Biochemist: The target is an HTH cro/C1-type domain-containing protein from Actinomycetes, possibly just one domain of it: MDTTDQYTQEEIPLSPKGIGTWVRKRRQTLSITQQELATSTNVSRQAIARLEKGSPDVRLSTALDAIQALRGQGNGA

The starting design is an antibody Fv, numbered sequentially along each chain: VH: QVQLVQSGSEVKKPGASVTVSCKASGYTFLDYSIHWVRQAPGQGLEWIGWILAKNGQTNYGQKFEDRVSMTRETSISTAYMELRSLRSDDTAVYYCLTNIDESDSLHAYWGQGTLVTVSS VL: DIQMTQSPSTLSASVGDRVTITCRASQTVEDELAWYQQKPGKAPNILIYKASSLHNGVPARFSGGGSGTEFTLTISGLQPDDFATYYCQQSYEAPLTFGQGTKVEIK

The predicted pose of the binder on its target:
Amino acid sequence: MDTTDQYTQEEIPLSPKGIGTWVRKRRQTLSITQQELATSTNVSRQAIARLEKGSPDVRLSTALDAIQALRGQGNGA
Amino acid sequence: QVQLVQSGSEVKKPGASVTVSCKASGYTFLDYSIHWVRQAPGQGLEWIGWILAKNGQTNYGQKFEDRVSMTRETSISTAYMELRSLRSDDTAVYYCLTNIDESDSLHAYWGQGTLVTVSS
Amino acid sequence: DIQMTQSPSTLSASVGDRVTITCRASQTVEDELAWYQQKPGKAPNILIYKASSLHNGVPARFSGGGSGTEFTLTISGLQPDDFATYYCQQSYEAPLTFGQGTKVEIK
Repeated sequence: MDTTDQYTQEEIPLSPKGIGTWVRKRRQTLSITQQELATSTNVSRQAIARLEKGSPDVRLSTALDAIQALRGQGNGA
Repeated sequence: QVQLVQSGSEVKKPGASVTVSCKASGYTFLDYSIHWVRQAPGQGLEWIGWILAKNGQTNYGQKFEDRVSMTRETSISTAYMELRSLRSDDTAVYYCLTNIDESDSLHAYWGQGTLVTVSS
Repeated sequence: DIQMTQSPSTLSASVGDRVTITCRASQTVEDELAWYQQKPGKAPNILIYKASSLHNGVPARFSGGGSGTEFTLTISGLQPDDFATYYCQQSYEAPLTFGQGTKVEIK
């Protein structure tokens, strides 16, 4: 089954809950710890934990950096 | 200096609506959310909801879902909360706040509060 | 939602007293717990974040402790400026929730 829907089903819902769920699932799929993701995005583990819980209080740049880090890892890891 | 400045106090009759504004400065408005919280006279703090400044998405407390609307105007870094179908038990001071994520902690900054009085 | 319960609801004390306020969460909030001070007619001001860290400019007589589900705020050597209402607040998960408050009154 080859469709552009595969691409759209991997889209990240643009809500705090959607981003948090995606980040957690993607990080776990890649076997990356919260601390490792925090290190690669230059934030605390607590910030990543808040992000994964769907908190609205996560700085937007943190969310975007985490997404970019996880997308870059997933393509070649 | 993070600052949230709210609109002035309001007196309303039951059944009316009120809109409270919250103008933000001293930080990147689009990076953070705005929360709304209220406090009835002599009572504790009650969370109403939040809005994401960037895209306008909202999350409301179940008690308020049918009566509250939160919006923002990004060009002037201002958030708005409208509460409709006012009742006397909606009399409270309404606060906006933002939680700014600094390194390993979350720091809250509050507006000065807006008294809304609902009386017949 | 995570429910936060403070005790006592009201506390009468004198200047110079040591007072302790307790906050209990209905489930673990790890160390994502803040304490606020509120004076009549004013917005709350943060005192403690991350359970035990003093916010910049807060006097050293304030201290926070605990983790998980049980937390304390202690004021050592109560001052006239400290007669206020104190709230705990968890930031572990949305919706962010507050304790019902503890009013510290002059005895």

How does it sit on the target?

Structural biologist: Every structure and outcome here is computed, not measured. Heavy-chain Asp31 and Tyr32 lie against target Arg59, while heavy-chain Ser33, His35 and Asn99 hydrogen-bond to target Asp57. Heavy-chain Trp50 and Leu52 cover target Pro16 and Pro56. Heavy-chain Asp101 and light-chain Glu32 form salt bridges with target Arg50. This is the parent sequence until a variant improves on it.

Biochemist: If it acquires heavy-chain D31N, D101R and L106H with light-chain L96W, which way does binding move?

Structural biologist: Sharply downward, most likely. The edits remove the acids paired with target Arg59 and Arg50 and put a positive charge near the latter. Repulsion is plausible, but the variant has no reliable placement to inspect.

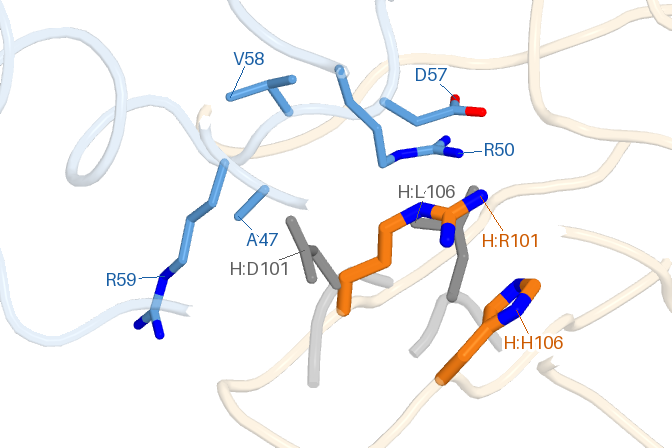
Heavy-chain D101R and L106H near target Arg50, Asp57 and Arg59, with old side chains gray, new ones orange and target residues blue. Only one of the repeated predictions is pictured each time, with dashes for its possible hydrogen bonds; some don't hold up in repeat predictions, and the text doesn't count them.

Biochemist: Are heavy-chain Q57F, S103N and L106Y with light-chain E30D favourable or unfavourable?

Structural biologist: Strongly unfavourable, by prediction. Phenylalanine cannot make the hydrogen bond from heavy-chain Gln57 to the target Leu14 backbone, and tyrosine may crowd the spot where heavy-chain Leu106 meets target Arg50 and Asp57. The new contacts are uncertain.

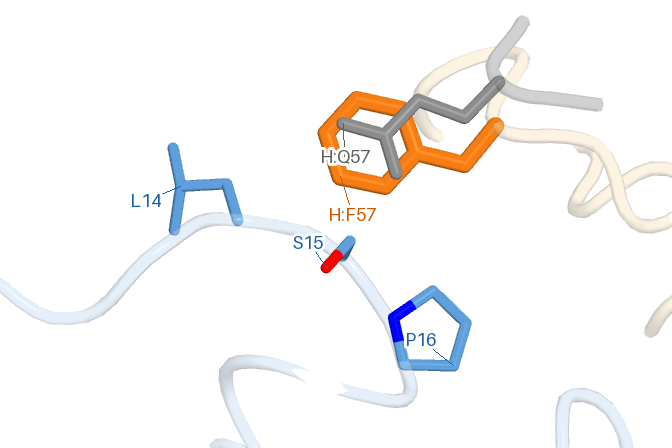
Heavy-chain Q57F, laid onto the earlier design's pose, near target Leu14, Ser15 and Pro16.

Biochemist: Could you say whether heavy-chain D31E with N55A is favourable?

Structural biologist: Yes, the predicted gain is large, and this becomes the parent sequence. Heavy-chain Glu31 stays against target Arg59, though without the salt bridge, and adds hydrogen bonds to target Ser61 and the backbone of Leu60 and Ser61. Its extra methylene probably supplies the reach. Heavy-chain Ala55 gives up a faint contact with target Leu14, and heavy-chain Gln57 loses its hydrogen bond there. Either edit could contribute.

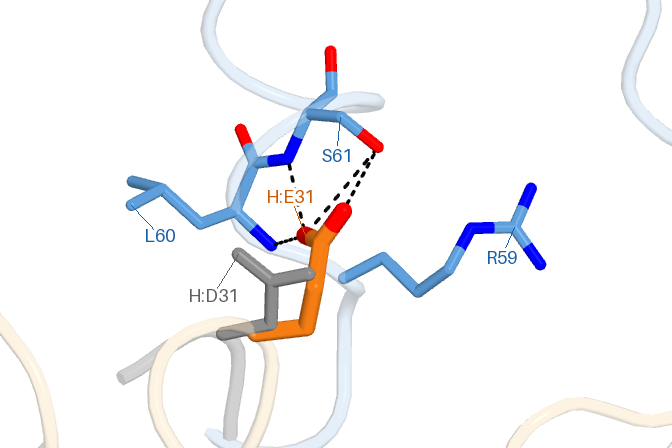
Heavy-chain D31E beside target Arg59, Leu60 and Ser61.

Biochemist: Is heavy-chain E31I with L106K an upgrade or a downgrade?

Structural biologist: A large predicted downgrade, with no dependable pose. Isoleucine cannot reproduce glutamate's side-chain hydrogen bonds around target Ser61, and lysine brings a like charge to where leucine rests against target Arg50.

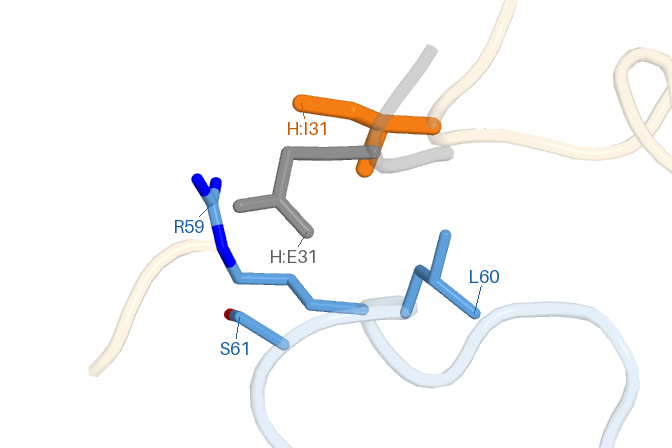
Heavy-chain E31I beside target Arg59, Leu60 and Ser61.

Biochemist: Where would heavy-chain D101N with light-chain E32P take binding?

Structural biologist: Far downward, most likely. Both edits remove acids that pair with target Arg50, and proline may also distort its loop. That is inference, since the variant's position is unresolved.

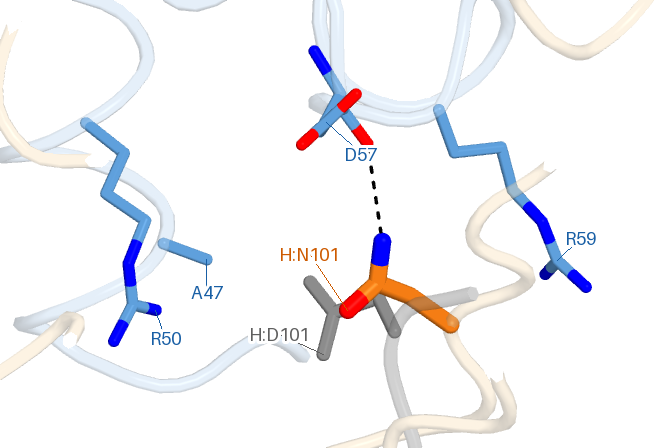
Heavy-chain D101N near target Arg50, Asp57 and Arg59.

Biochemist: Favourable or unfavourable: heavy-chain W50F and S105I with light-chain E32R and S91Y?

Structural biologist: Very unfavourable in the prediction, which settles on no clear arrangement. A smaller ring at heavy-chain 50 may cover target Pro16 and Pro56 less well. Near target Arg50, an acidic partner turns positive and two marginally involved serines become bulky.

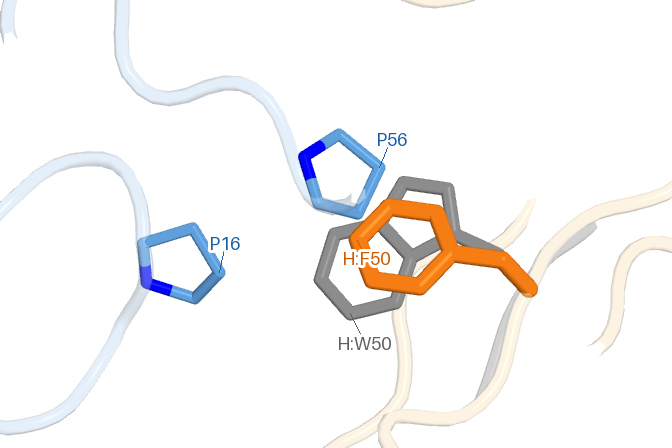
Heavy-chain W50F, laid onto the earlier design's pose, near target Pro16 and Pro56.

Biochemist: Would heavy-chain L30R with Y32L be a favourable change?

Structural biologist: No, it is expected to bind far worse. In the parent sequence, heavy-chain Leu30 grazes target Leu60 and heavy-chain Tyr32 leans on target Arg59. Losing an aromatic face beside arginine could matter, but no trustworthy pose supports that.

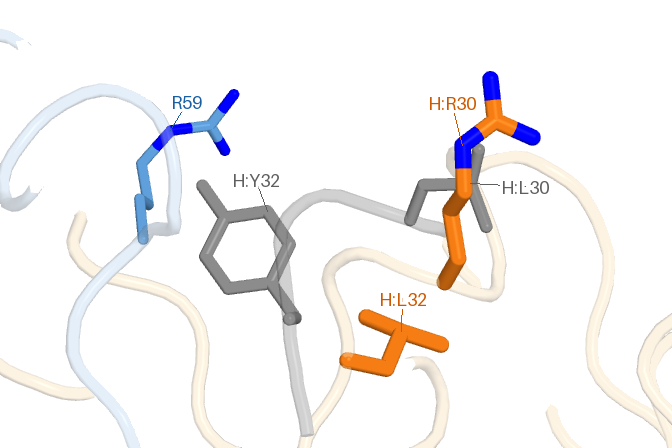
Heavy-chain Y32L and L30R near target Arg59.

Biochemist: Is heavy-chain N99Y with light-chain K50S an upgrade or a downgrade?

Structural biologist: A steep computed downgrade, with the geometry left undetermined. Heavy-chain Asn99 hydrogen-bonds to target Asp57, and tyrosine may be too large to substitute. Light-chain Lys50 only skims target Gln46, though its edit may share the blame.

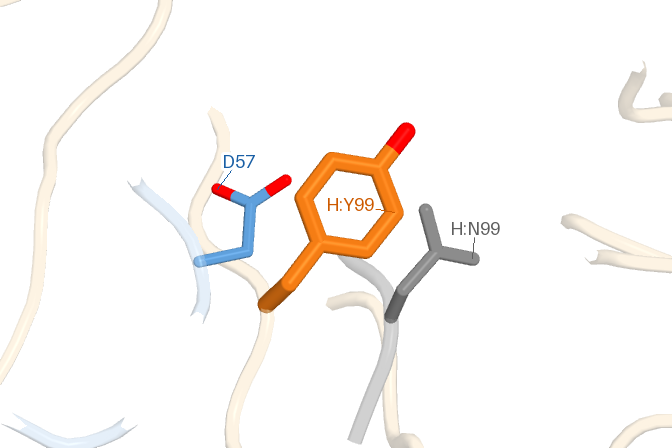
Heavy-chain N99Y beside target Asp57.

Biochemist: Suppose the parent sequence acquires heavy-chain D101Y and light-chain L96Y. Which way does binding go?

Structural biologist: Upward, the prediction says, and both edits carry forward. Heavy-chain 101 trades its salt bridge for packing against target Arg50, while heavy-chain Asp104 takes up the charge pairing and hydrogen-bonds to target Ser44. The arginine thus gets both a ring and an acid, which may explain the gain. Light-chain 96 goes from brushing target Asp57 to resting on Pro56, and light-chain Glu30 pairs with target Lys53. Heavy-chain Leu52 and Leu106 lose some packing.

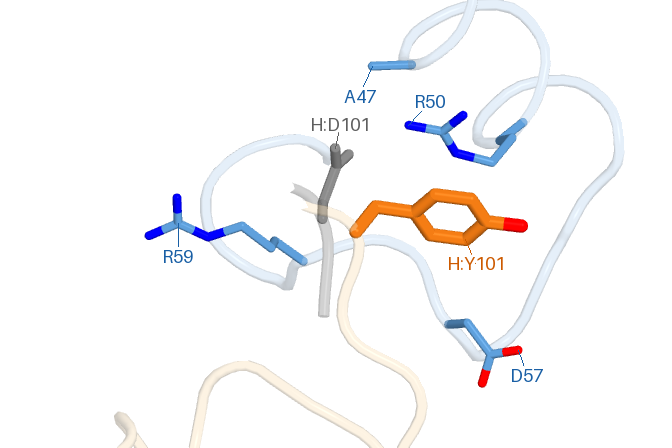
Heavy-chain D101Y near target Ala47, Arg50 and Asp57.

Biochemist: Are heavy-chain L52F, A53I, K54V and I100T favourable or unfavourable together?

Structural biologist: Favourable as modelled, giving a new parent sequence. Heavy-chain Leu52 reaches only target Pro16, whereas phenylalanine spans Leu14, Ser15, Pro16 and Ile19, a largely nonpolar patch that should suit a broad ring. Heavy-chain Val54 keeps lysine's contact with target Leu60, and the other edited positions have no persistent contact. Heavy-chain Tyr32 and Ala55 now reach target Val58 and Leu14 respectively, while heavy-chain Ser33 loses its bond to target Asp57. The credit belongs to the set.

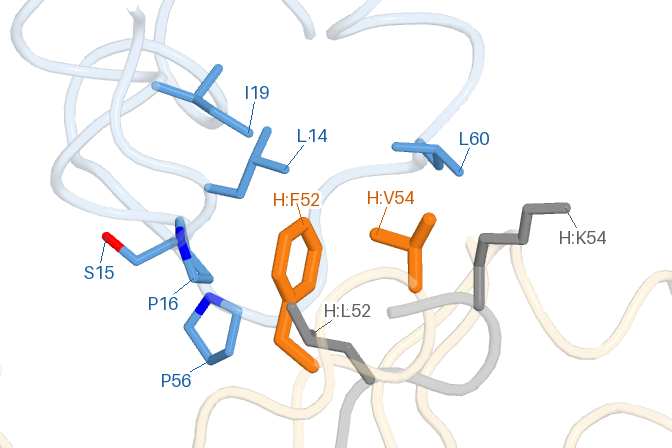
Heavy-chain L52F and K54V near target Leu14, Pro16, Ile19 and Leu60.

Biochemist: Upgrade or downgrade for heavy-chain Y101W with D104T?

Structural biologist: A predicted downgrade. Tryptophan still lies against target Arg50, but threonine loses aspartate's salt bridge to it and the hydrogen bond to target Ser44. The missing acid is the likelier cause.

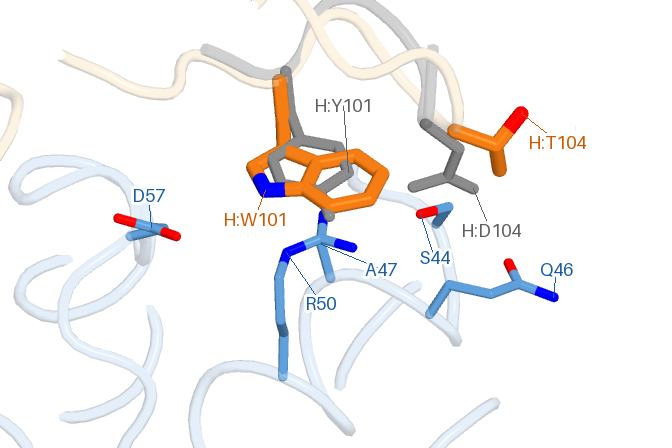
Heavy-chain D104T and Y101W near target Ser44, Gln46 and Arg50.

Biochemist: In which direction would heavy-chain E31I with A55N move binding?

Structural biologist: A long way down, most likely. Isoleucine keeps the backbone-to-backbone bond with target Leu60, but loses glutamate's side-chain hydrogen bonds and the salt bridge to target Arg59 that the parent sequence now has. Heavy-chain Asn55 gains a bond to the target Leu14 backbone, while heavy-chain Phe52 loses contact with that residue.

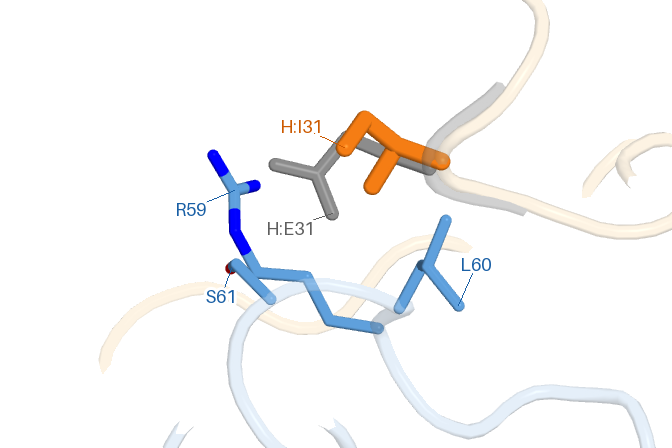
Heavy-chain E31I near target Arg59, Leu60 and Ser61.

Biochemist: Tell me whether heavy-chain E31D, F52L, A55N and Y101D are favourable or unfavourable.

Structural biologist: Strongly unfavourable, as computed. Heavy-chain Asp31 and Asp101 pair with target Arg59 and Arg50, yet the bonds to target Ser61 vanish and heavy-chain Asp104 loses its salt bridge. Heavy-chain Leu52 covers only target Pro16, and heavy-chain Asn55 scarcely reaches target Leu14. Charge pairing alone seems insufficient.

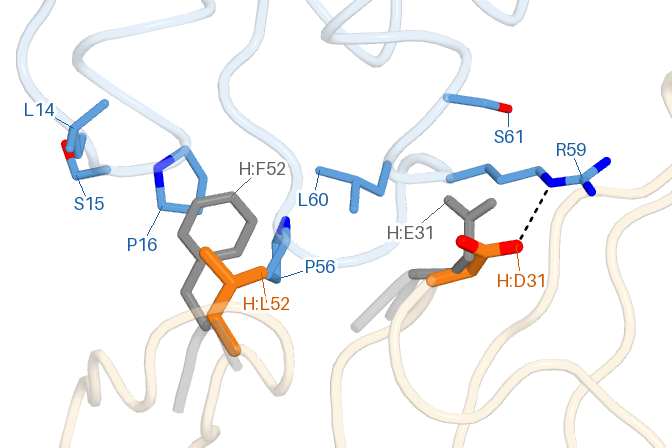
Heavy-chain E31D and F52L near target Leu14, Pro16, Arg59 and Ser61.

Biochemist: Could you say whether heavy-chain L30N with Y32D is favourable?

Structural biologist: No, predicted binding weakens. Heavy-chain 30 stays marginal beside target Leu60. Heavy-chain 32 swaps packing against target Val58 and Arg59 for a salt bridge to Arg59, while heavy-chain Glu31 loses its own. The acids may compete, and new contacts from the third heavy-chain loop apparently do not compensate.

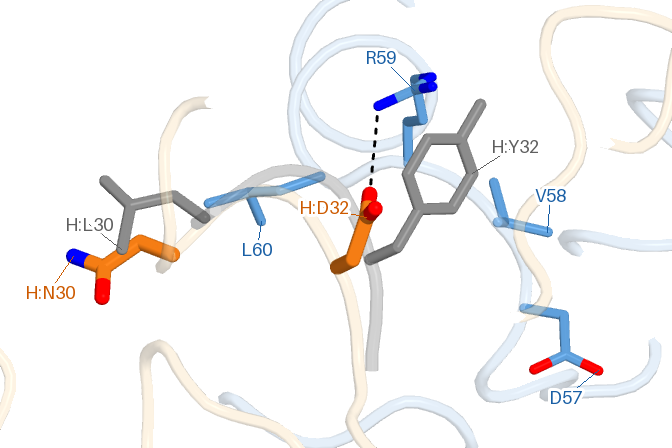
Heavy-chain Y32D and L30N near target Val58, Arg59 and Leu60.

Biochemist: Is the heavy-chain S33I and V54L variant an upgrade or a downgrade?

Structural biologist: A major downgrade in the model. The positions still touch target Pro56 and Leu60 respectively, but serine's hydrogen bond to the Pro56 backbone disappears, and heavy-chain Tyr32 leaves target Val58. A small hydroxyl probably fits heavy-chain 33 better than a branched hydrocarbon.

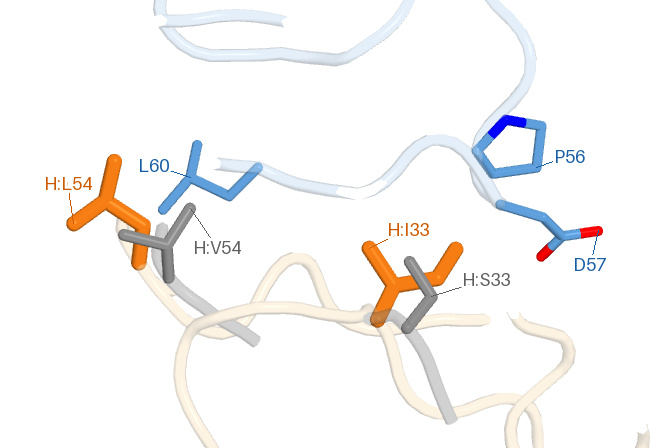
Heavy-chain S33I and V54L near target Pro56, Asp57 and Leu60.

Biochemist: If the parent sequence takes heavy-chain E31D and Y101E, where does binding go?

Structural biologist: Downward, by prediction. The shorter heavy-chain Asp31 holds target Arg59 but misses Ser61. Heavy-chain Glu101 pairs with target Arg50 as heavy-chain Asp104 lets go, so the ring's packing seems to be lost just to exchange one acid for another.

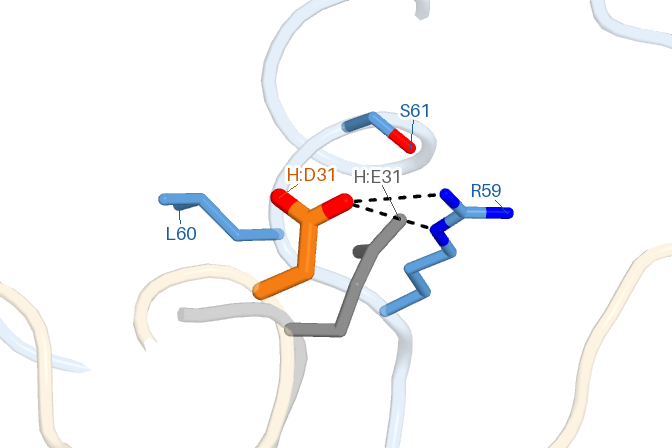
Heavy-chain E31D beside target Arg59, Leu60 and Ser61.

Biochemist: Is heavy-chain F52L with Y101D favourable or unfavourable?

Structural biologist: Very unfavourable in the prediction, even with heavy-chain Glu31 and Ala55 retained. Leucine retreats to target Pro16, and aspartate replaces the ring against target Arg50 with a salt bridge. Packing with target Leu14 and Val58 also goes, as does the heavy-chain Glu31 salt bridge. New hydrogen bonds to target Arg59 appear not to repay these losses.

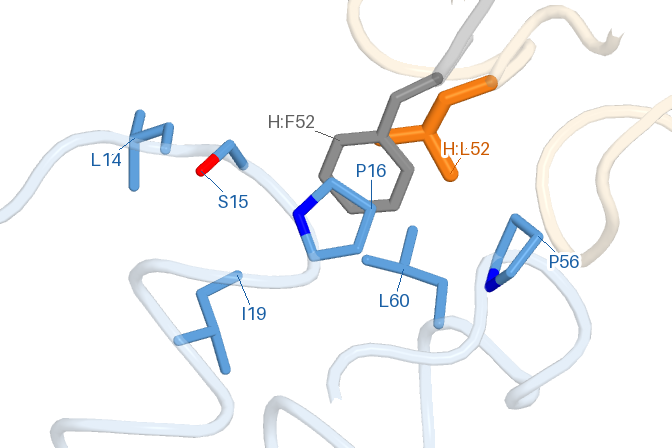
Heavy-chain F52L near target Leu14, Ser15, Pro16 and Ile19.

Biochemist: Would heavy-chain Y32F with D104R be favourable?

Structural biologist: No, expected binding falls steeply. Phenylalanine keeps tyrosine's contact with target Arg59 but not Val58. Heavy-chain Arg104 has no lasting contact, forfeiting aspartate's bonds to target Ser44 and Arg50, plausibly through charge repulsion.

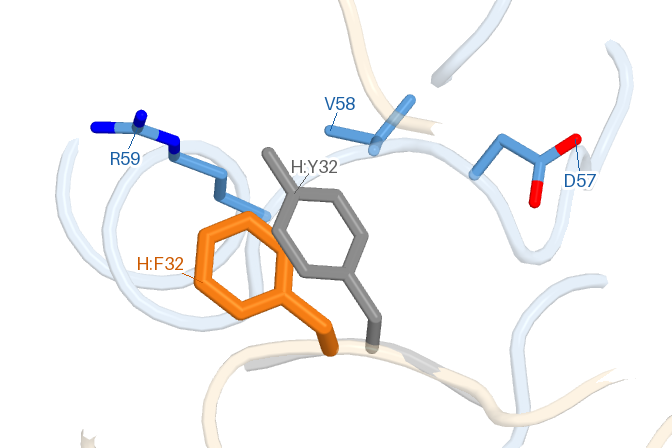
Heavy-chain Y32F near target Asp57, Val58 and Arg59.

Biochemist: Which design comes out best overall?

Structural biologist: The one carrying heavy-chain D31E, L52F, A53I, K54V, N55A, I100T and D101Y with light-chain L96Y. Its interface is confidently modelled, and it is predicted to bind far better than the start: VH: QVQLVQSGSEVKKPGASVTVSCKASGYTFLEYSIHWVRQAPGQGLEWIGWIFIVAGQTNYGQKFEDRVSMTRETSISTAYMELRSLRSDDTAVYYCLTNTYESDSLHAYWGQGTLVTVSS VL: DIQMTQSPSTLSASVGDRVTITCRASQTVEDELAWYQQKPGKAPNILIYKASSLHNGVPARFSGGGSGTEFTLTISGLQPDDFATYYCQQSYEAPYTFGQGTKVEIK

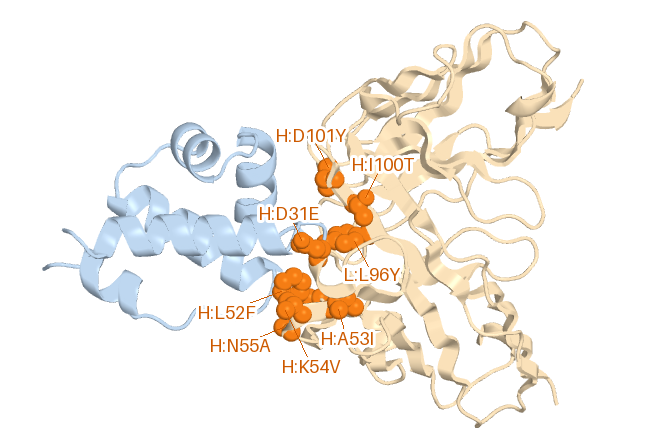
The whole final complex, with the target pale blue, the binder pale orange and side chains that differ from the start as orange spheres.

Biochemist: So what does this target want from a binder?

Structural biologist: The edits all come in groups, so individual preferences are inferred. Along target Pro56 to Ser61, the predictions favour a long acid at heavy-chain 31, tyrosine at 32 and a small hydroxyl at 33, with heavy-chain His35 and Asn99 hydrogen-bonding to target Asp57. Around target Pro16 and Pro56, they favour aromatic rings: heavy-chain Trp50 and Phe52, and light-chain Tyr96. Target Arg50 fares best with heavy-chain Tyr101 for packing and Asp104 for charge, while light-chain Glu30 and Glu32 meet target Lys53.

They disfavour positive charges near target Arg50, shortening or removing the acid at heavy-chain 31, bulk at heavy-chain 33 or 99, and trading a well-packed ring for an acid beside an arginine that already has a partner.